# A nanobody against a helical patch of a YCII-related protein

The binder covers a helical stretch on the surface of a YCII-related domain-containing protein from Bacteroidota. Along it, a proline, two leucines and an alanine lie among histidines and acidic side chains. The binder is a nanobody of 126 residues that reaches this surface with its loops CDR1, CDR2 and CDR3.

Target sequence: MKQYLITGYDHTDEGALKRRMDVRPHHLDGVHELLANNNYVMGGSILDDAGKMIGSVMVLQFETEEELEAWKKGEIYITAGVWETVDVKPFRVAVSVAM

Starting nanobody: QVQLVESGGGLVQPGGSLRLSCAASGFAEGDFILLAMGWFRQAPGQGLEAVAAISVSGGRTYYADSVKGRFTISRDNSKNTLYLQMNSLRAEDTAVYYCAALRIFTKTGGYIADYWGQGTLVTVSS

Backbone model:
Amino acid sequence: MKQYLITGYDHTDEGALKRRMDVRPHHLDGVHELLANNNYVMGGSILDDAGKMIGSVMVLQFETEEELEAWKKGEIYITAGVWETVDVKPFRVAVSVAM
Amino acid sequence: QVQLVESGGGLVQPGGSLRLSCAASGFAEGDFILLAMGWFRQAPGQGLEAVAAISVSGGRTYYADSVKGRFTISRDNSKNTLYLQMNSLRAEDTAVYYCAALRIFTKTGGYIADYWGQGTLVTVSS
Repeated sequence: MKQYLITGYDHTDEGALKRRMDVRPHHLDGVHELLANNNYVMGGSILDDAGKMIGSVMVLQFETEEELEAWKKGEIYITAGVWETVDVKPFRVAVSVAM
Repeated sequence: QVQLVESGGGLVQPGGSLRLSCAASGFAEGDFILLAMGWFRQAPGQGLEAVAAISVSGGRTYYADSVKGRFTISRDNSKNTLYLQMNSLRAEDTAVYYCAALRIFTKTGGYIADYWGQGTLVTVSS
């Protein structure tokens, strides 16, 4: 599988955190599908100095770029406007630990 | 320490109703809402049966054919609580009911359960 580093940063307006939290359970339903298909490597929230969520990092893996693009089209943090910016880079996990 | 604690079991007549609750505690902040949830049951001398499950958002549910139309699963993520409303109870519903937290629950009903409650007994008898 090819691995990708996805970095999403939320908008900075006063409603940004609420938009994230309103749809986060649906985002996590999608993570369950990724886990079951062996597409999820790791992920979490980017925090500011006060511990507030301001973005996300995900390391995903797919057999094809078509699968990656299908994921992007269905990701609720993209479609509901939680992330203002999304960066996708080819990636290779070098070292990881069991969580 | 992660804990799931069921309540609401008891003795009920056929045709009656019960509402089971499962209180979740001991998860790191936010981790409960990372999990789908399910109800399982084991009748005397029988294997474990998946009864119902609900996705993280609550937007997807699963029901065993034997309980469809009679049981309703729901969750309240603000209270870290899972529910099972059981209506039109039958003798065949007699079992110990277990709450479970699922790290995987898919559109096709695949699941992996990581955490289990102690169980609550439901007896349906005249």

All structures and outcomes here are computed, not measured: each change is judged by how a model rates the predicted interface.

Residues are numbered sequentially along each chain, without an antibody numbering scheme. Replacements are always in the binder. Each mutant is built on the running best and compared with it, beginning with the starting nanobody, and is carried forward only if it ranks better.

## The loops along the helical face

What does R60→F + K107→A do?

Prediction: The ranking is about the same. Binder R60 in CDR2 forms a salt bridge with target E33, which F60 only grazes. In CDR3, A107 loses the lysine's packing on E33 but keeps the backbone hydrogen bond. Neither positive charge appears essential, though opposing effects could cancel.

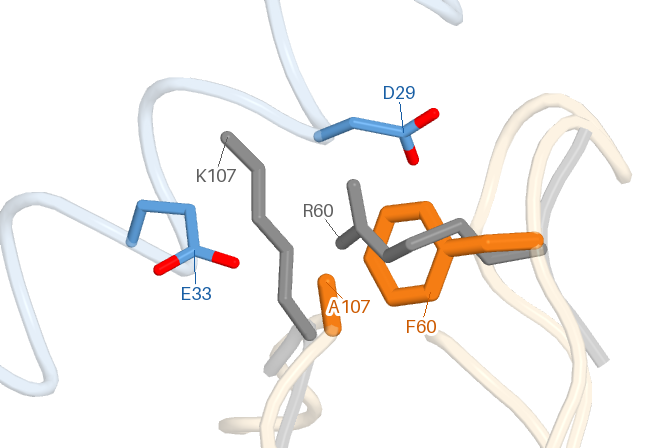
R60→F + K107→A near target D29 and E33, with old side chains gray, new ones orange and target residues blue. Only one of the repeated predictions is pictured each time, with dashes for its possible hydrogen bonds; the text goes by what most predictions agree on, which may be fewer bonds.

How does S57→Y fare in CDR2?

Prediction: It ranks worse. Binder S57 rests against target P25 and H26 and hydrogen-bonds to D29 through both backbone and side chain. The tyrosine mutant cannot be placed reliably, but its ring would probably hold the hydroxyl too far out to replace serine's.

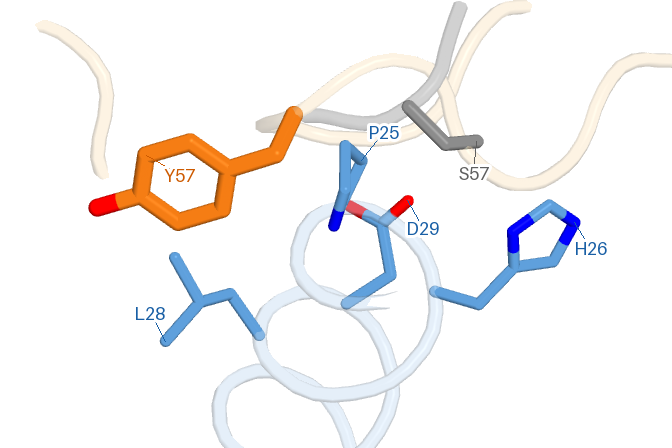
S57→Y beside target P25, H26, L28 and D29.

What follows from I33→R in CDR1?

Prediction: The effect is strongly negative. Binder I33 only brushes target R24 and L28, and the mutant's position is uncertain. Such light contact hardly explains the loss, although a new positive charge near target R24 could be repelled.

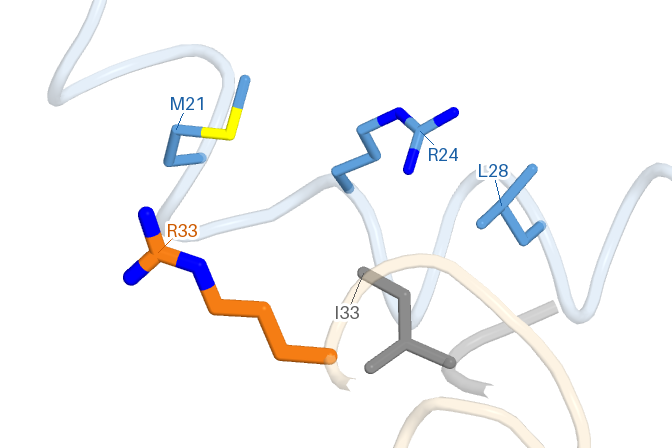
I33→R with target M21, R24 and L28.

Does I104→T + T106→S move the ranking?

Prediction: The pair ranks worse. Binder I104 lies against target L35 and A36, and binder T106 against target E33. No dependable arrangement emerges for the mutant. Both replacements remove nonpolar surface and may loosen CDR3 packing, but their shares cannot be separated.

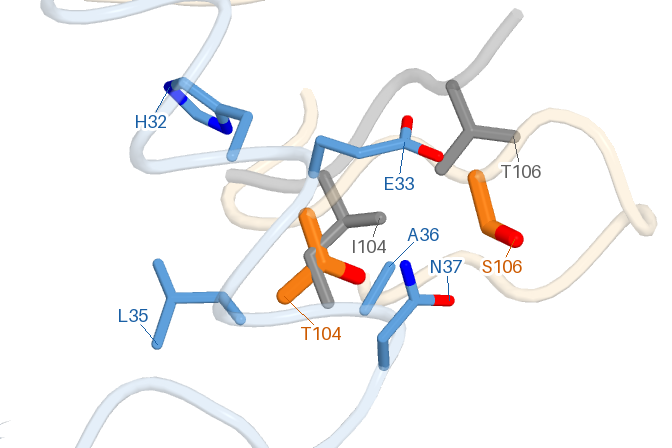
I104→T + T106→S along target H32, E33, L35, A36 and N37.

What happens with S57→G?

Prediction: This mutant ranks far worse. Its geometry is unresolved, but glycine has no hydroxyl to offer target D29 and less surface for P25 and H26. It may also make the loop more flexible. Taken with the tyrosine result, this suggests a site suited to a small hydrogen-bonding side chain.

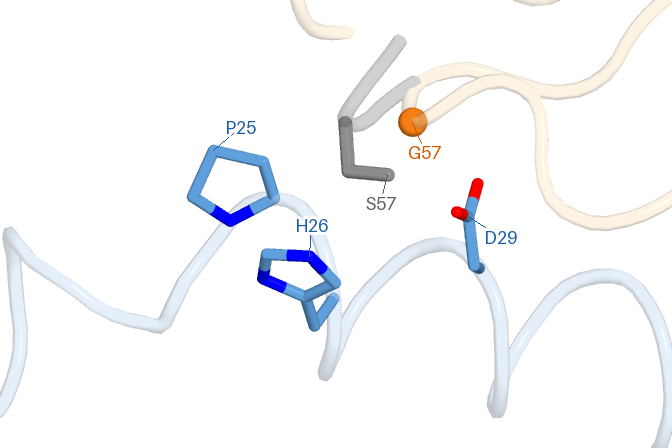
S57→G next to target P25, H26 and D29.

Where does I33→T rank?

Prediction: It ranks worse than the running best. The model cannot say what becomes of isoleucine's light contacts with target R24 and L28. Threonine is smaller and more polar, so a preference for nonpolar side chains would account for both this result and the arginine one.

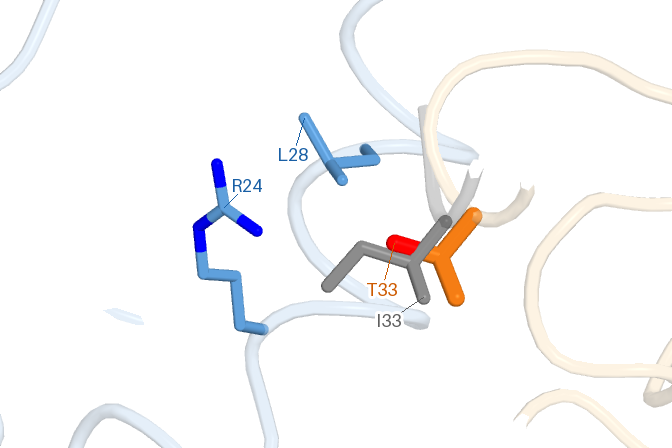
I33→T near target R24 and L28.

## Around target D29, E33 and A36

What is the effect of R60→H?

Prediction: It is strongly positive, and this mutant becomes the running best. The salt bridge to target E33 gives way to a faint contact from binder H60, and binder K107 also stops packing on E33. These losses do not explain the gain. They do show that a modelled salt bridge need not mark the most favorable residue for a position.

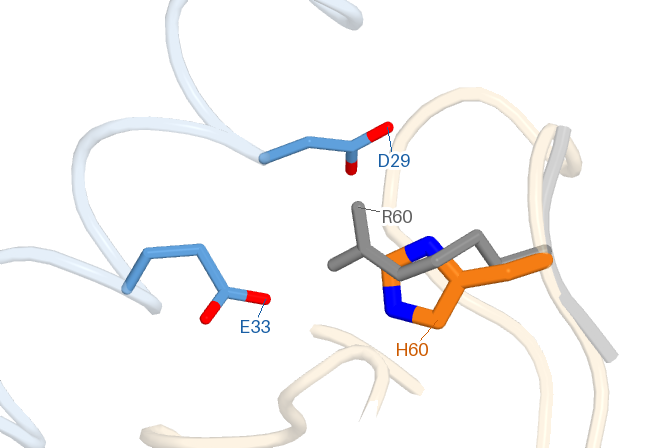
R60→H beside target D29 and E33.

How does G110→L in CDR3 compare?

Prediction: The effect is neutral, so the running best stays. Binder G110 has no consistent contact with the target, whereas leucine settles against target A36. The two nonpolar side chains are chemically compatible, but an added contact does not automatically raise the rank.

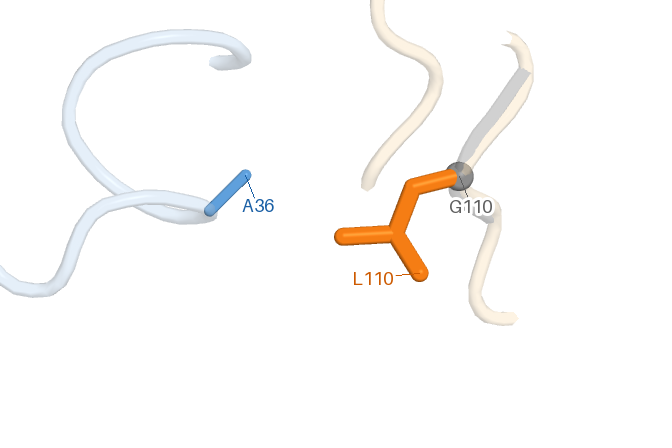
G110→L with target A36.

What about G59→S + G110→L?

Prediction: The combination ranks better, and both replacements join H60 in the running best. Binder G59 scarcely reaches target D29, while S59 hydrogen-bonds to it, a natural pairing of hydroxyl and carboxylate. Binder L110 only skims target A36 here. Since G110→L alone is neutral, the serine is the likely source of the gain, though it is not tested without the leucine.

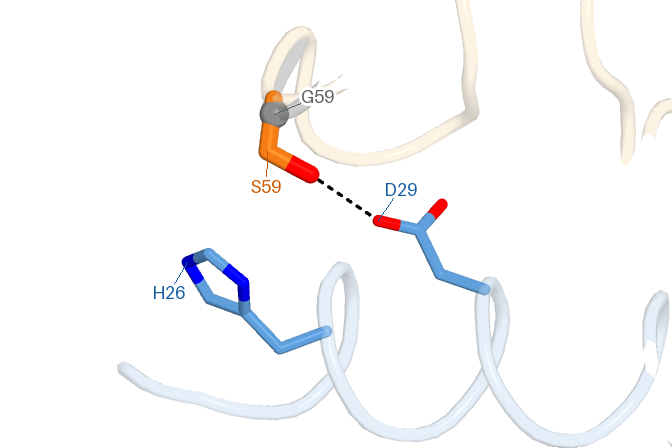
G59→S near target H26 and D29.

## The nonpolar side chains and target H32

How does the design respond to I33→M?

Prediction: Its rank is essentially unchanged, and isoleucine stays. Binder M33 packs against target P25, where I33 has glancing contacts with target R24 and L28. Methionine is tolerated while arginine and threonine are not, which supports a nonpolar preference here.

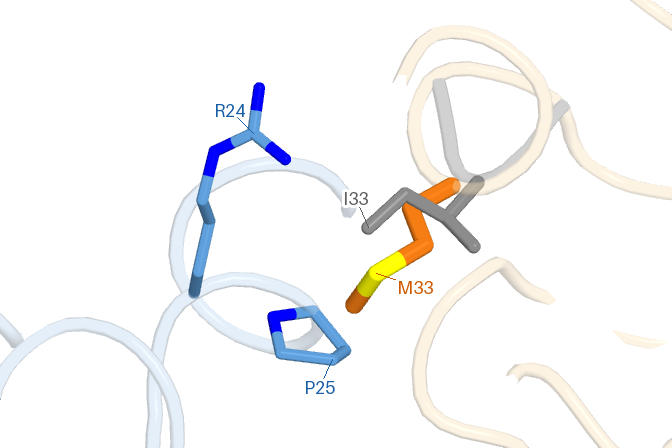
I33→M beside target R24 and P25.

What does I104→D bring?

Prediction: A large negative effect. Binder I104 covers target L35 and A36, and the aspartate mutant has no trustworthy placement. A carboxylate in the same spot would have to shed water against side chains that offer it no hydrogen bonds, a plausible reason for the drop.

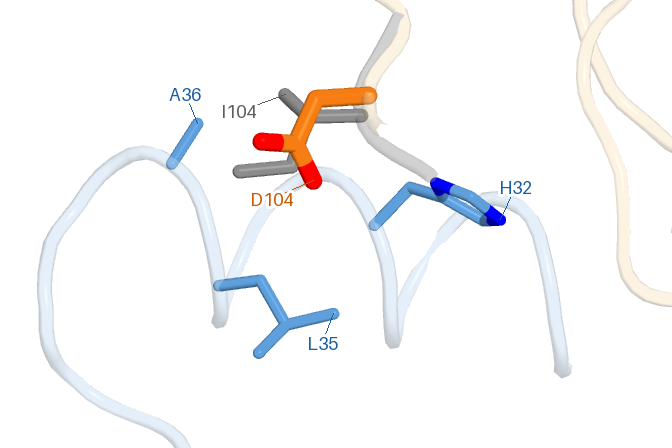
I104→D with target H32, L35 and A36.

Does S55→L make a difference?

Prediction: Yes, it ranks far worse. Binder S55 hydrogen-bonds to target D29 in the starting design but makes only marginal contact in the running best. The model settles on no clear arrangement with leucine, which may crowd CDR2 or put nonpolar bulk beside the acid.

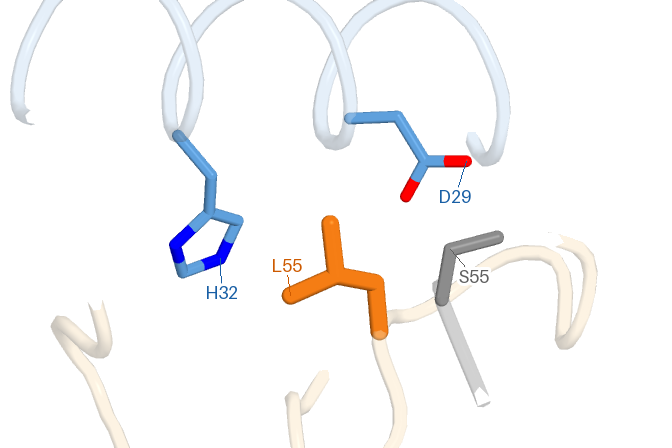
S55→L near target D29 and H32.

How does A36→H in the binder's CDR1 fare?

Prediction: The effect is strongly negative. Binder A36 just reaches target H32, and the histidine's contacts cannot be read with confidence. So little contact does not explain the result; perhaps there is room for a methyl group but not for a ring.

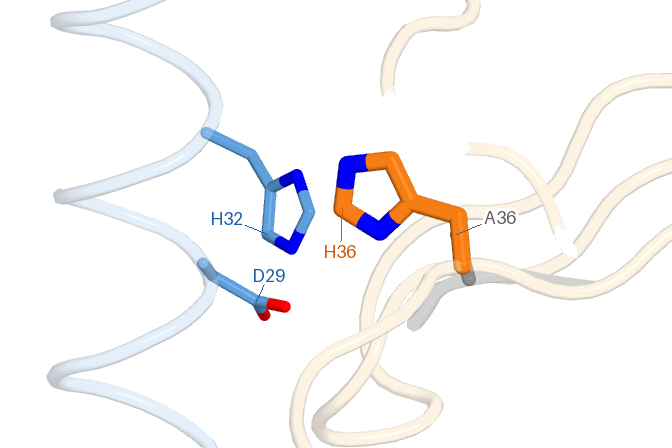
Binder A36→H with target D29 and H32.

What comes of R103→Y in CDR3?

Prediction: The mutant ranks far worse. Both arginine and tyrosine make the backbone hydrogen bond to target H32, so the contacts leave the loss unexplained. The side chain may matter for the shape of the loop.

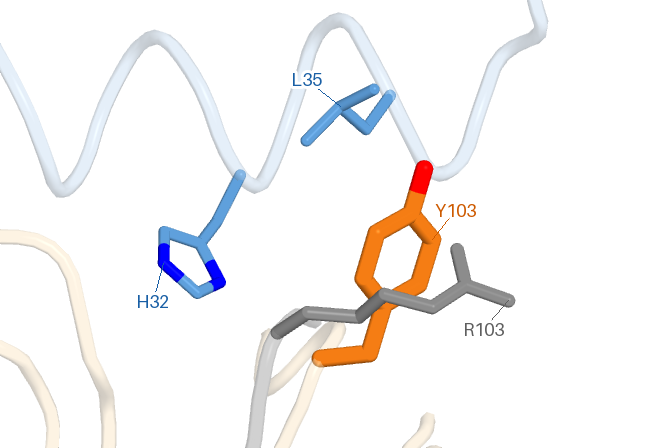
R103→Y beside target H32 and L35.

Where does V56→W leave the design?

Prediction: It ranks far worse. Binder V56 nestles among target P25, L28 and H32 while its backbone hydrogen-bonds to D29. The tryptophan complex is too uncertain to interpret, but the large indole probably cannot fit while the backbone stays within reach of D29.

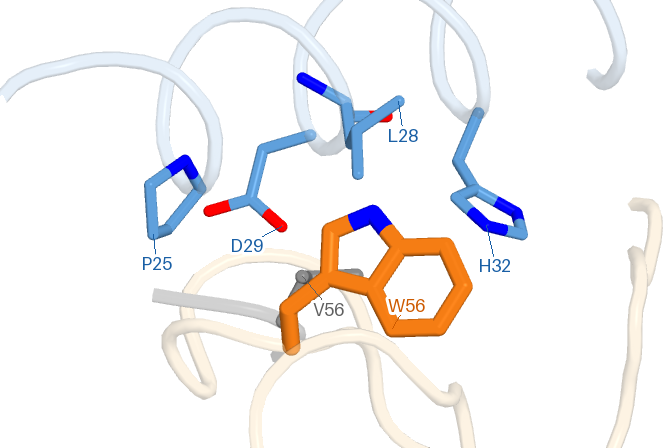
V56→W among target P25, L28, D29 and H32.

What results from S57→Y + T106→S?

Prediction: Together they have a large negative effect. Binder S57 engages target P25, H26 and D29, and binder T106 leans on target E33; neither new residue can be located reliably. S57→Y is already unfavorable alone, but in a different running best, so the larger drop cannot be assigned to T106→S.

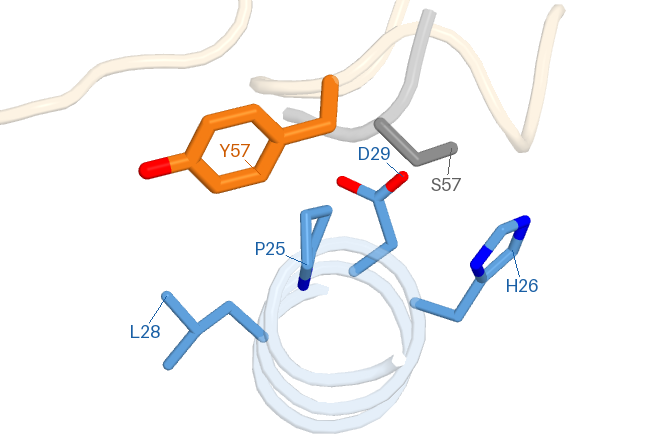
S57→Y with target P25, H26, L28 and D29.

How does V56→T + L110→I compare?

Prediction: It ranks worse. Binder T56 keeps the packing on target P25 and L28 and the backbone bond to D29, but no longer packs on H32. Binder I110, like leucine, only grazes target A36, and binder I33 gains packing on target R24 and L28. Trading a valine methyl for a hydroxyl in a largely nonpolar site could explain the loss, although neither replacement is tested alone.

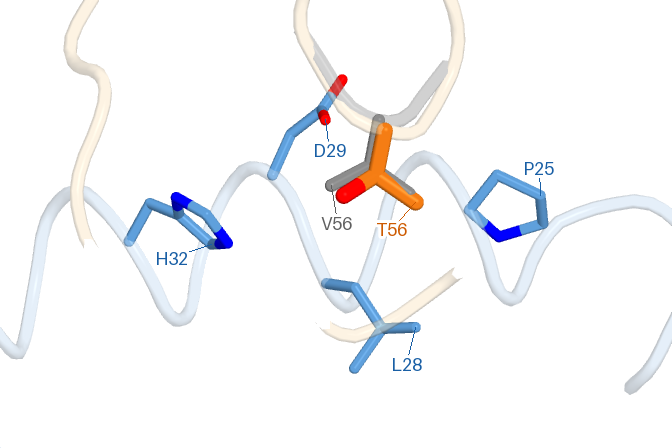
V56→T among target P25, L28, D29 and H32.

What does L35→Y in the binder's CDR1 do?

Prediction: The effect is positive, and the mutant becomes the running best. Tyrosine, like the leucine before it, makes only faint contact with target H32. Nearby, however, binder I33 now packs against target P25 and L28. The benefit may therefore be indirect, through the way CDR1 sits on the helix.

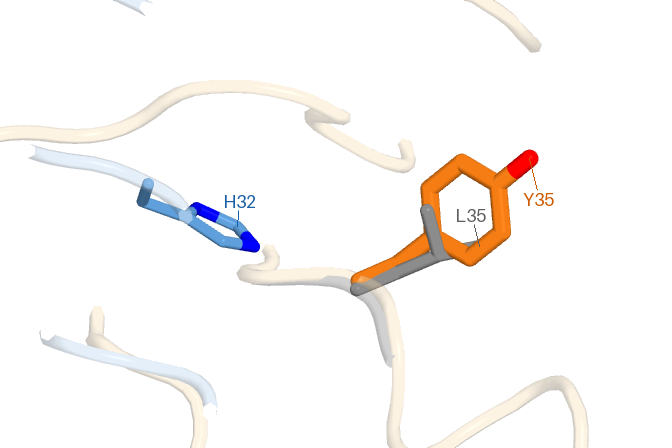
Binder L35→Y near target H32.

## The whole interface

The overall best design carries L35→Y + G59→S + R60→H + G110→L. It ranks far better than the start, and its interface is predicted with confidence.

Final nanobody: QVQLVESGGGLVQPGGSLRLSCAASGFAEGDFILYAMGWFRQAPGQGLEAVAAISVSGSHTYYADSVKGRFTISRDNSKNTLYLQMNSLRAEDTAVYYCAALRIFTKTGLYIADYWGQGTLVTVSS

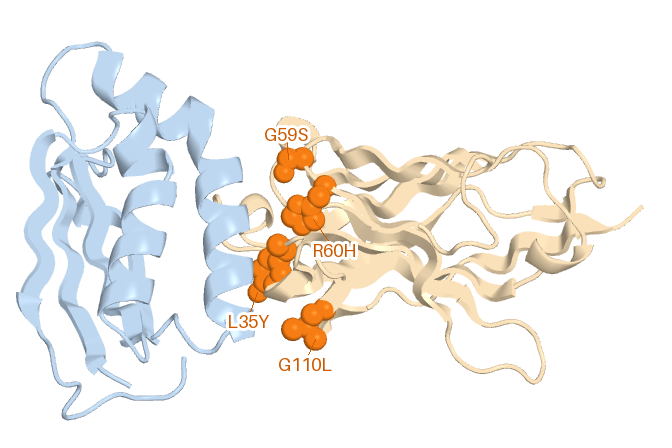
The final complex, with the target pale blue, the binder pale orange and the side chains that differ from the start shown as orange spheres.

The predictions favor compact side chains in CDR2. Binder V56 supplies a small nonpolar group for target P25, L28 and H32, while binder S57 and S59 offer hydroxyls to target D29. At binder position 60, histidine is favored over arginine, for reasons the contacts do not reveal.

On either side, they favor nonpolar packing. Binder I33 covers target P25 and L28, with methionine a tolerated alternative, and binder L34 also rests on L28. Binder I104 covers target L35 and A36; binder L110 reaches that alanine too, but brings no gain alone. Backbone hydrogen bonds tie binder L34 and F105 to target H32, and binder K107 to target E33, against which binder T106 packs. Tyrosine is preferred to leucine at binder position 35, and arginine to tyrosine at 103.

The predictions argue against bulky side chains at binder positions 36, 55, 56 and 57, glycine at 57, polar or charged residues at 33, and an acid at 104. What they favor overall is small hydrogen-bond donors around target D29, flanked by nonpolar side chains of moderate size.